Engineer: What is the target, and where does the binder sit?

Analyst: It is a DinB family protein from unclassified Caldilineaceae, possibly just one domain. A 77-residue minibinder meets a site formed from helices and loops, with an acidic patch and an aromatic one. Structures and outcomes here are all computed, and none rests on measurement.

Engineer: The target sequence is: MSGNHNPTLRFMFQRGADQIKELCDGISNADSLKKMPLDHNCINYTIGHMLQSRNNILKTLGVEDFDWPEALADSYSGNIGTTEDALAGAGQGLTLEQLLAKLDESQALIDNALSSRDVEDFPGTRQFFDNPEATAADVVGFMSWHESQHLGQLDVLMQVLRLA

The starting binder is: SDKEELKRKLKFFKENGRSSLPVEAFDEEKADDEEAFLKFLLIAGEFLISRGIITVKDPKELSEDQLVKAILFYANI

In silico complex, binder last:
């Protein structure tokens, strides 16, 4: 690893990927699609939603070889009450095994991109909510916070699953 | 266009039982009615303000194009 670029961001994304795999150990795809209390998004959606965000990270970092087509982006955006029936209705969801495989792919790509160049040095600006001039650092920093928020949700959902 | 992509996403959300935005305020039958669509954009803008996602205090401070872009970005995450 030459330069050791972005150590904090790289740690955060690697920790997130590891935590998802740790939390999912021993659960089935059917478990991941179970309806949650308070009409909360299911485990499957929560993981896919983090991958949707990782796709946005990869695009921001100039990585174009992560296969995340519009159908998956559609299935894993939007929220509230997403369950097997909602994902099946969209016709585009992934199994838990497939999601975890995509997670590993995303992590290798993110870590590689962030290891080679400080995030502040990625070129260009883009629209980001109401900010038309967001830098790569702005987007990736937000997405690290966003992933951490959903990791906390996932941890609670796993506790709920085990109480059922 | 961003506007057309937003309309596509909103229709997709309504058809698939998603509620990440106030999609109930989006009238698919009047999607091409400028006044009806602007009314939806203002409602969705208020939602984003209430969630702390955009920093203006009134969605009318943003142009229609800015509202569309902000709402579409939210719809895609």
């Amino acid at each position: 690893m030459s330069g050791n670029h972005n150590p904090t961001l790289r740690f955060m994304f690697q920790r997130g990927a590891d935590q998802i795999k740790e939390l999912c150990d021993g659960i089935s795809n059917a478990d991941s699609l179970k309806k949650m209390p308070l009409d909360h998004n299911c485990i499957n959606y929560t993981i896919g939603h983090m991958l949707q965000s990782r796709n946005n990270i990869l695009k921001t970092l100039g990585v174009e070889d992560f296969d995340w087509p519009e159908a998956l982006a559609d299935s894993y955006s939007g929220n509230i009450g997403t369950t097997e029936d909602a994902l099946a209705g969209a016709g585009q969801g992934l199994t838990l095994e497939q999601l975890l495989a995509k997670l590993d792919e995303s992590q290798a790509l993110i870590d590689n991109a962030l290891s080679s160049r400080d995030v502040e040095d990625f070129p260009g600006t883009r629209q980001f909510f109401d900010n038309p001039e967001a830098t790569a650092a702005d987007v990736v920093g937000f997405m690290s916070w966003h992933e951490s928020q959903h990791l906390g949700q996932l941890d609670v959902l796993m506790q709920v699953l085990r109480l059922a | 266009s961003d506007k057309e992509e937003l309309k596509r996403k909103l229709k997709f959300f309504k058809e698939n039982g998603r509620s990440s935005l106030p999609v109930e305020a989006f009238d698919e039958e009047k999607a091409d009615d400028e006044e009806a669509f602007l009314k939806f954009l203002l409602i969705a803008g208020e939602f984003l303000i209430s969630r702390g996602i955009i920093t203006v205090k009134d969605p009318k401070e943003l142009s229609e194009d800015q509202l569309v872009k902000a709402i579409l970005f939210y719809a895609n995450i």

How do they meet?

Analyst: The binder's helix 1 faces the target's acidic E70 and D74 and its S77–G78 loop. Binder helix 3 and nearby loops lie against target Q127, F128, F129 and D130. Each candidate is compared with the parent sequence, the best design so far.

Engineer: Does N16→L, in helix 1, make the binder stickier?

Analyst: No, it is predicted to be less sticky. N16 only grazes target A86, G89 and A90, while leucine rests against target I80. Binder I77 gains a backbone hydrogen bond to target G78, but binder R8 and F13 stop packing against target E70 and S77, respectively. The new hydrophobic contact may come at its neighbours' expense.

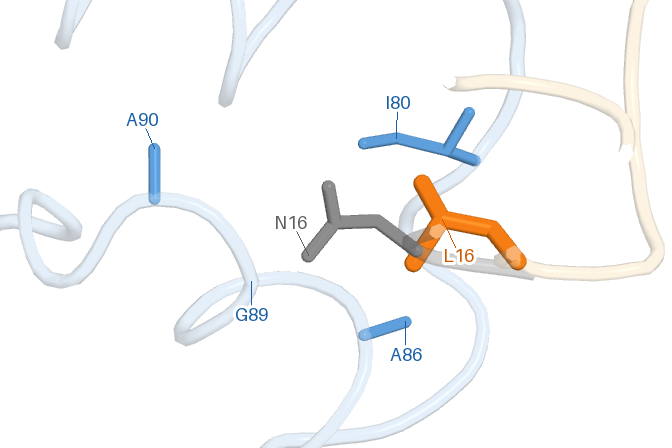
N16→L near target I80, A86, G89 and A90, with the old side chain gray, the new one orange and target residues blue. Dashes in these pictures mark polar contacts in a single prediction; the description keeps to bonds found in a majority of the models.

Engineer: How does R18→I, in a binder loop, affect the favourability of binding?

Analyst: It goes down in the prediction. Arginine brushes target G78, N79 and T82, and isoleucine brushes N79 and A86. Binder I77 again bonds to target G78, but binder R8 loses its packing on target E70, and F13 on G78. Isoleucine apparently finds nothing substantial to bury itself against.

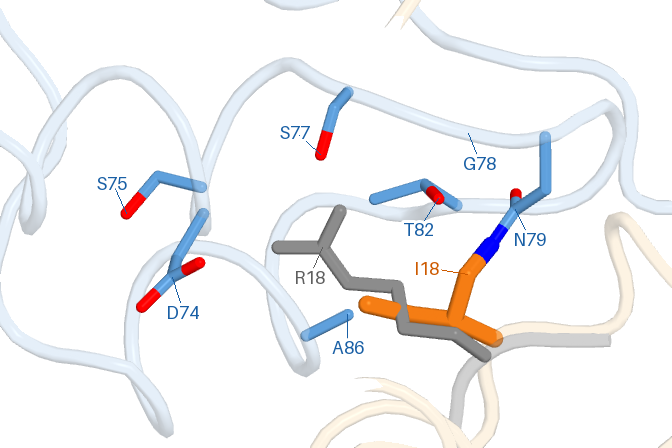
R18→I with target G78, N79, T82 and A86.

Engineer: Which way does binding move with R8→K, in helix 1?

Analyst: Predicted binding stays about flat, and the parent is kept. R8 forms salt bridges with target E70 and D74, whereas lysine has no lasting contact. Gains elsewhere, including binder Y74 against target N79, may compensate, as may the easing of repulsion between binder E5 and target E70.

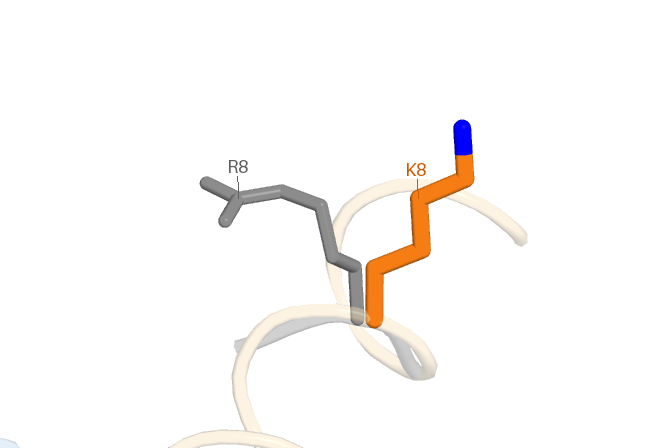
R8→K, with the old binder laid onto the new pose and no target residue near enough to draw.

Engineer: True or false: K9→E, also in helix 1, would outperform the parent.

Analyst: False, it is predicted to underperform. K9 makes a salt bridge with target D74 and a hydrogen bond to target S77. With glutamate, the binder cannot be placed reliably, so the new contacts are unknown. Repulsion from D74 is a plausible cause.

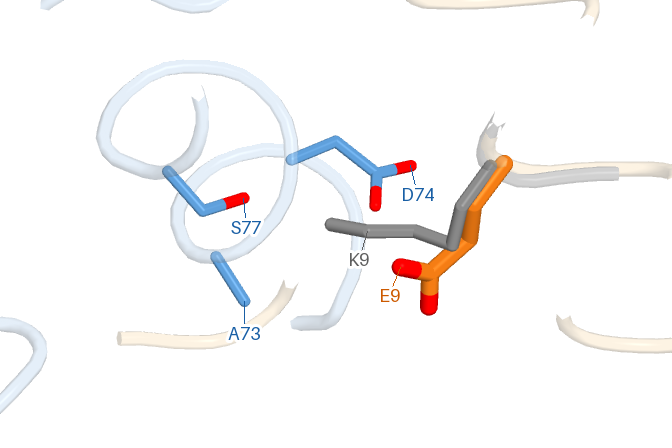
K9→E laid onto the earlier design's pose, beside target A73, D74 and S77.

Engineer: Would K9→N together with N16→L strengthen the grip?

Analyst: No, the predicted grip is far weaker, and the binder's position is again uncertain. Neutral asparagine cannot reproduce lysine's salt bridge to target D74, and N16→L is already unfavourable alone, so both may contribute.

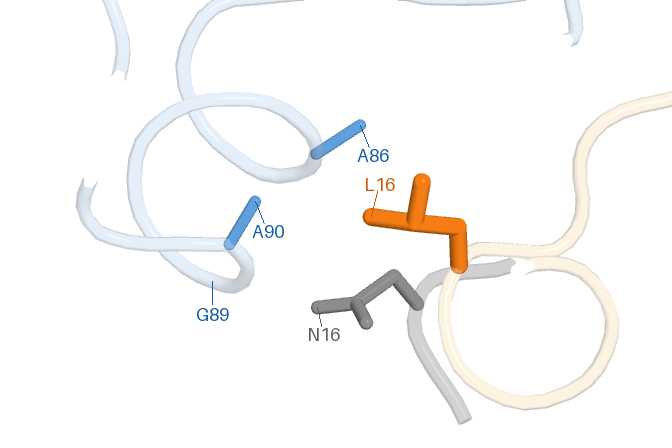
N16→L from the double mutant, laid onto the earlier design's pose near target A86, G89 and A90.

Engineer: Does F73→W, in helix 3, make the binder stickier?

Analyst: Yes, it is predicted to be far stickier. Phenylalanine lies against target F128 and F129. Tryptophan keeps both, reaches target N56 and M143, and hydrogen-bonds to the backbone of target Q127. Binder I77 also meets M143. A larger ring with a hydrogen-bond donor seems to suit this aromatic patch and its polar rim. This candidate becomes the parent sequence.

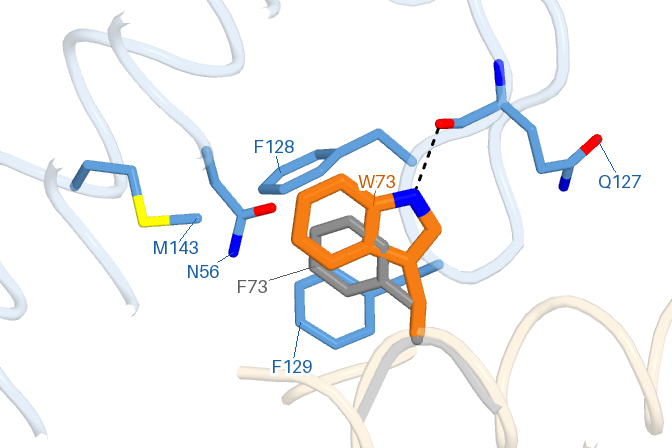
F73→W among target N56, Q127, F128, F129 and M143.

Engineer: What do the loop mutations I53→Y and I54→L do to the favourability of binding?

Analyst: It goes up in the prediction. Tyrosine keeps isoleucine's contact with target F129 and adds F142, while leucine touches target F129 and D130 as its predecessor does. Farther away, binder R18 gains a salt bridge with target D39. More aromatic packing could explain the gain, but neither mutation is tested alone. Both are carried forward with W73.

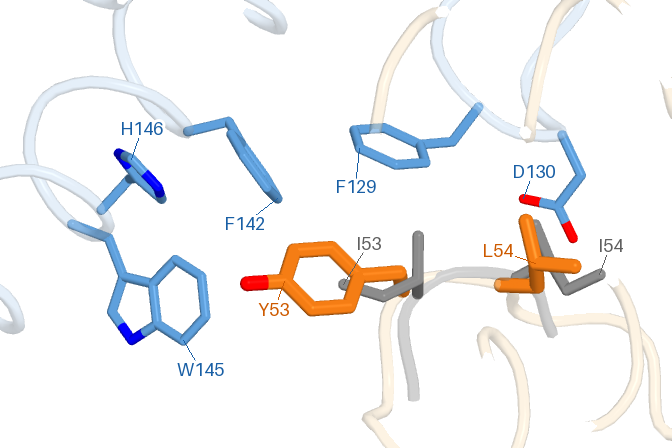
I53→Y and I54→L with target F129, D130, F142, W145 and H146.

Engineer: In which direction does K69→S, in helix 3, move binding?

Analyst: Downward, by prediction. Both side chains touch target Q127, but backbone hydrogen bonds disappear from binder Q66 to Q127 and from binder I77 to target S53. The long lysine may support the helix's placement better than short serine.

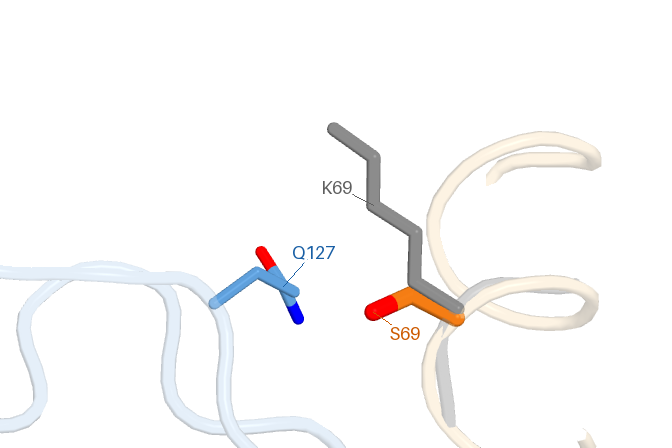
K69→S beside target Q127.

Engineer: True or false: N76→Y, at the end of helix 3, would beat the parent.

Analyst: False, it is predicted to fall far short. The backbone of N76 hydrogen-bonds to target Q52 and N56, and with tyrosine only the Q52 bond remains. Binder I77 gains contacts with target H146. The bulky ring may shift the binder's tail, though the contacts hardly explain so large a drop.

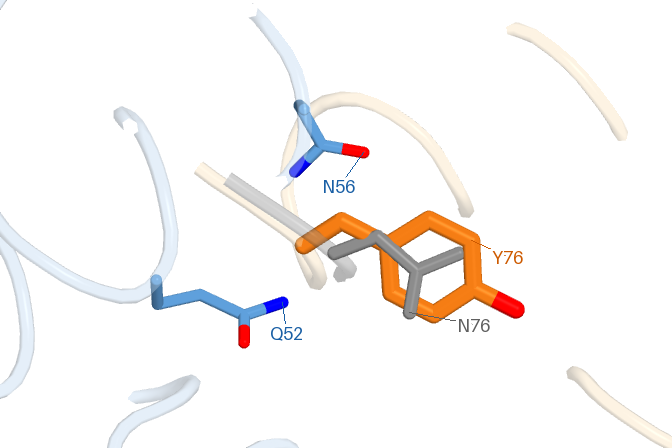
N76→Y with target Q52 and N56.

Engineer: Would F13→H in helix 1, combined with W73→I, tighten the grip?

Analyst: No, the modelled grip weakens. Histidine still packs against target G78 and trades packing on S77 for a hydrogen bond to its backbone. Isoleucine keeps target F128 and F129 but loses N56 and the Q127 bond. Binder R18 also loses target D39. Removing the ring at 73 may matter, but the two effects cannot be separated.

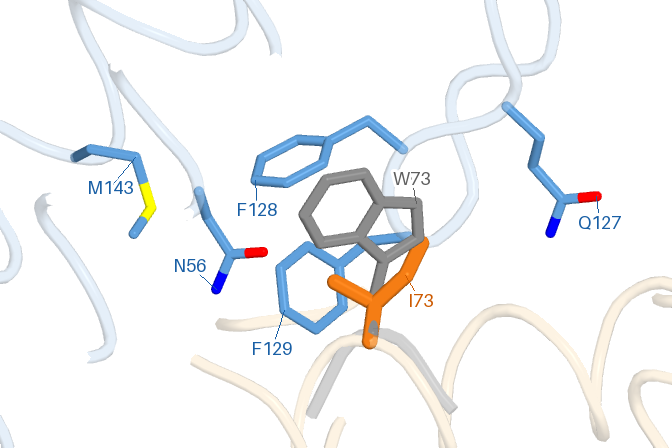
W73→I from the double mutant, with target N56, Q127, F128, F129 and M143.

Engineer: Does K9→S make the binder stickier?

Analyst: No, it is predicted to be far less sticky. Serine replaces lysine's bonds to target D74 and S77 with no persistent contact, probably because it lacks both reach and charge. A new hydrogen bond from binder Y74 to target N79 does not make up the loss.

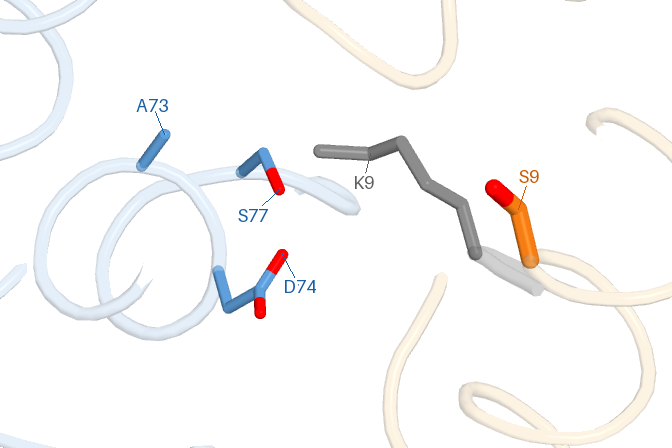
K9→S near target A73, D74 and S77.

Engineer: How does K9→N on its own affect the favourability of binding?

Analyst: The computed favourability falls. Asparagine also holds neither target D74 nor S77, and binder R8 loses its salt bridges to target E70 and D74, although binder F13 and Y53 find new contacts. Since every replacement at 9 fares worse, lysine probably anchors helix 1 to the acidic patch.

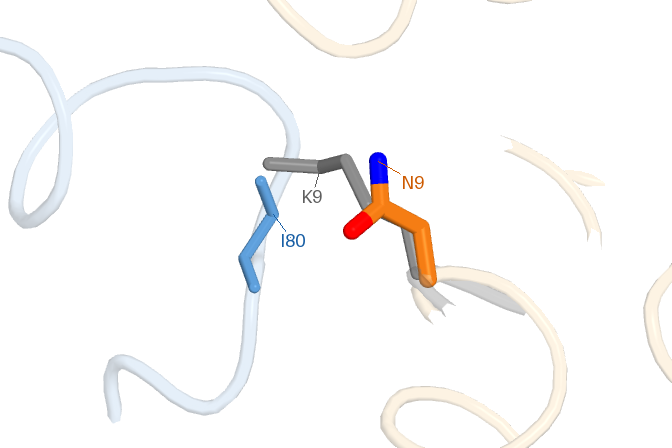
K9→N near target I80, with the old binder laid onto the new pose.

Engineer: Where does binding go with F13→E and R18→S together?

Analyst: Sharply downward in the prediction. Glutamate only skims target S77 and G78, which phenylalanine covers. Serine hydrogen-bonds to the backbone of target I80 but gives up arginine's salt bridge with target D39. Both mutations make the binder more negative near an acidic surface, which may hurt, though their shares are unknown.

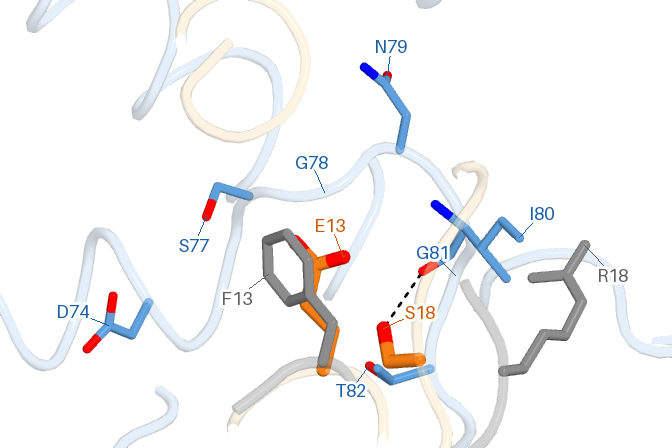
F13→E and R18→S with target D74, S77, G78, N79, I80 and T82.

Engineer: True or false: A70→L, in helix 3, would outperform the parent.

Analyst: False, it is expected to do far worse. Both residues touch target F129, but with leucine, binder W73 loses target N56, binder Q66 loses its bond to target Q127, and binder R18 loses its salt bridge. The space probably fits only a small side chain, with extra bulk displacing the helix.

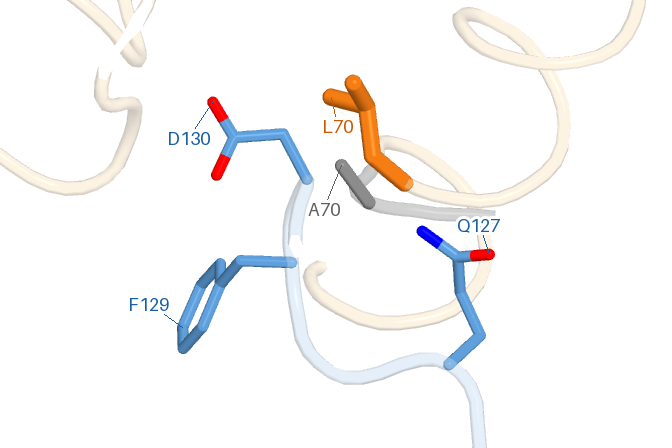
A70→L with target Q127, F129 and D130.

Engineer: Would N76→R strengthen the grip?

Analyst: No, it is predicted to weaken it. As with tyrosine, the backbone bond to target Q52 survives, the one to N56 goes, and binder I77 meets target H146. Two chemically different large residues give a similar pattern, suggesting that size is the difficulty.

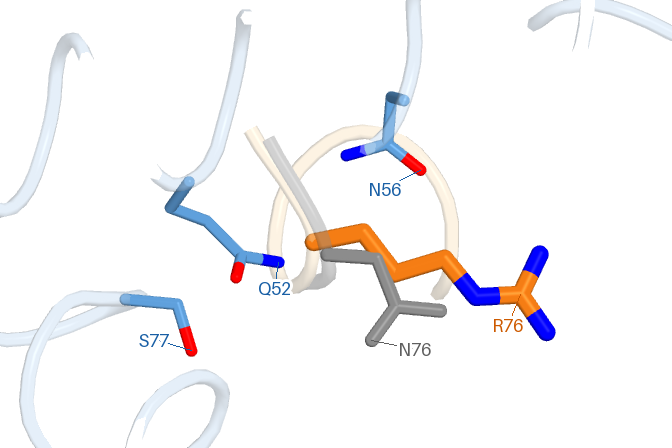
N76→R with target Q52, N56 and S77.

Engineer: Does W73→Y make the binder stickier?

Analyst: Yes, it is predicted to be stickier. Tyrosine keeps target F128 and F129 and packs against Q127, giving up the hydrogen bond there and the N56 contact. Binder Y53 now reaches target W145, and binder T55 and A70 settle against target D130, though binder V56 and Q66 lose backbone bonds. Tryptophan's extra contacts thus seem dispensable, and a slimmer ring with a polar tip may let its neighbours fit better. This mutation is kept.

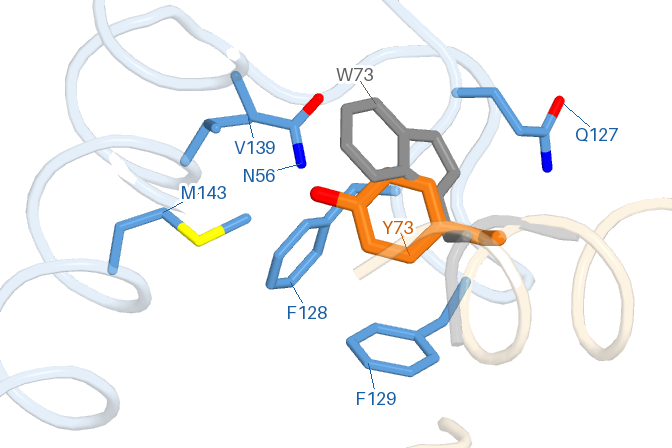
W73→Y with target N56, Q127, F128, F129, V139 and M143.

Engineer: Which design is best overall?

Analyst: That candidate, which differs from the start by I53→Y, I54→L and F73→Y. It is predicted to bind far better than the start, with a confidently modelled interface.

Its sequence is: SDKEELKRKLKFFKENGRSSLPVEAFDEEKADDEEAFLKFLLIAGEFLISRGYLTVKDPKELSEDQLVKAILYYANI

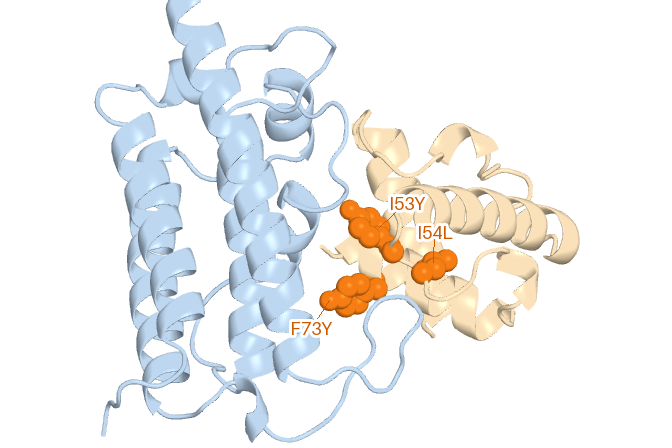
The final complex, with the target pale blue, the binder pale orange and side chains that differ from the start as orange spheres.

Engineer: What does this target want from a binder?

Analyst: The predictions favor aromatic packing around target F128, F129, F142 and W145. Binder position 73 does best with tyrosine, then tryptophan, and Y53 extends that packing, though its benefit is seen only alongside L54. They also favor lysine at binder 9, facing target D74 and S77, while position 8 accepts arginine or lysine.

On the binder, they favor keeping A70 small, N76 compact and K69 long. F13 is worth retaining too, although it changes only in pairs. They argue against removing or reversing the charge at 9, adding bulk at 70 or 76, and placing leucine at 16 or isoleucine at 18.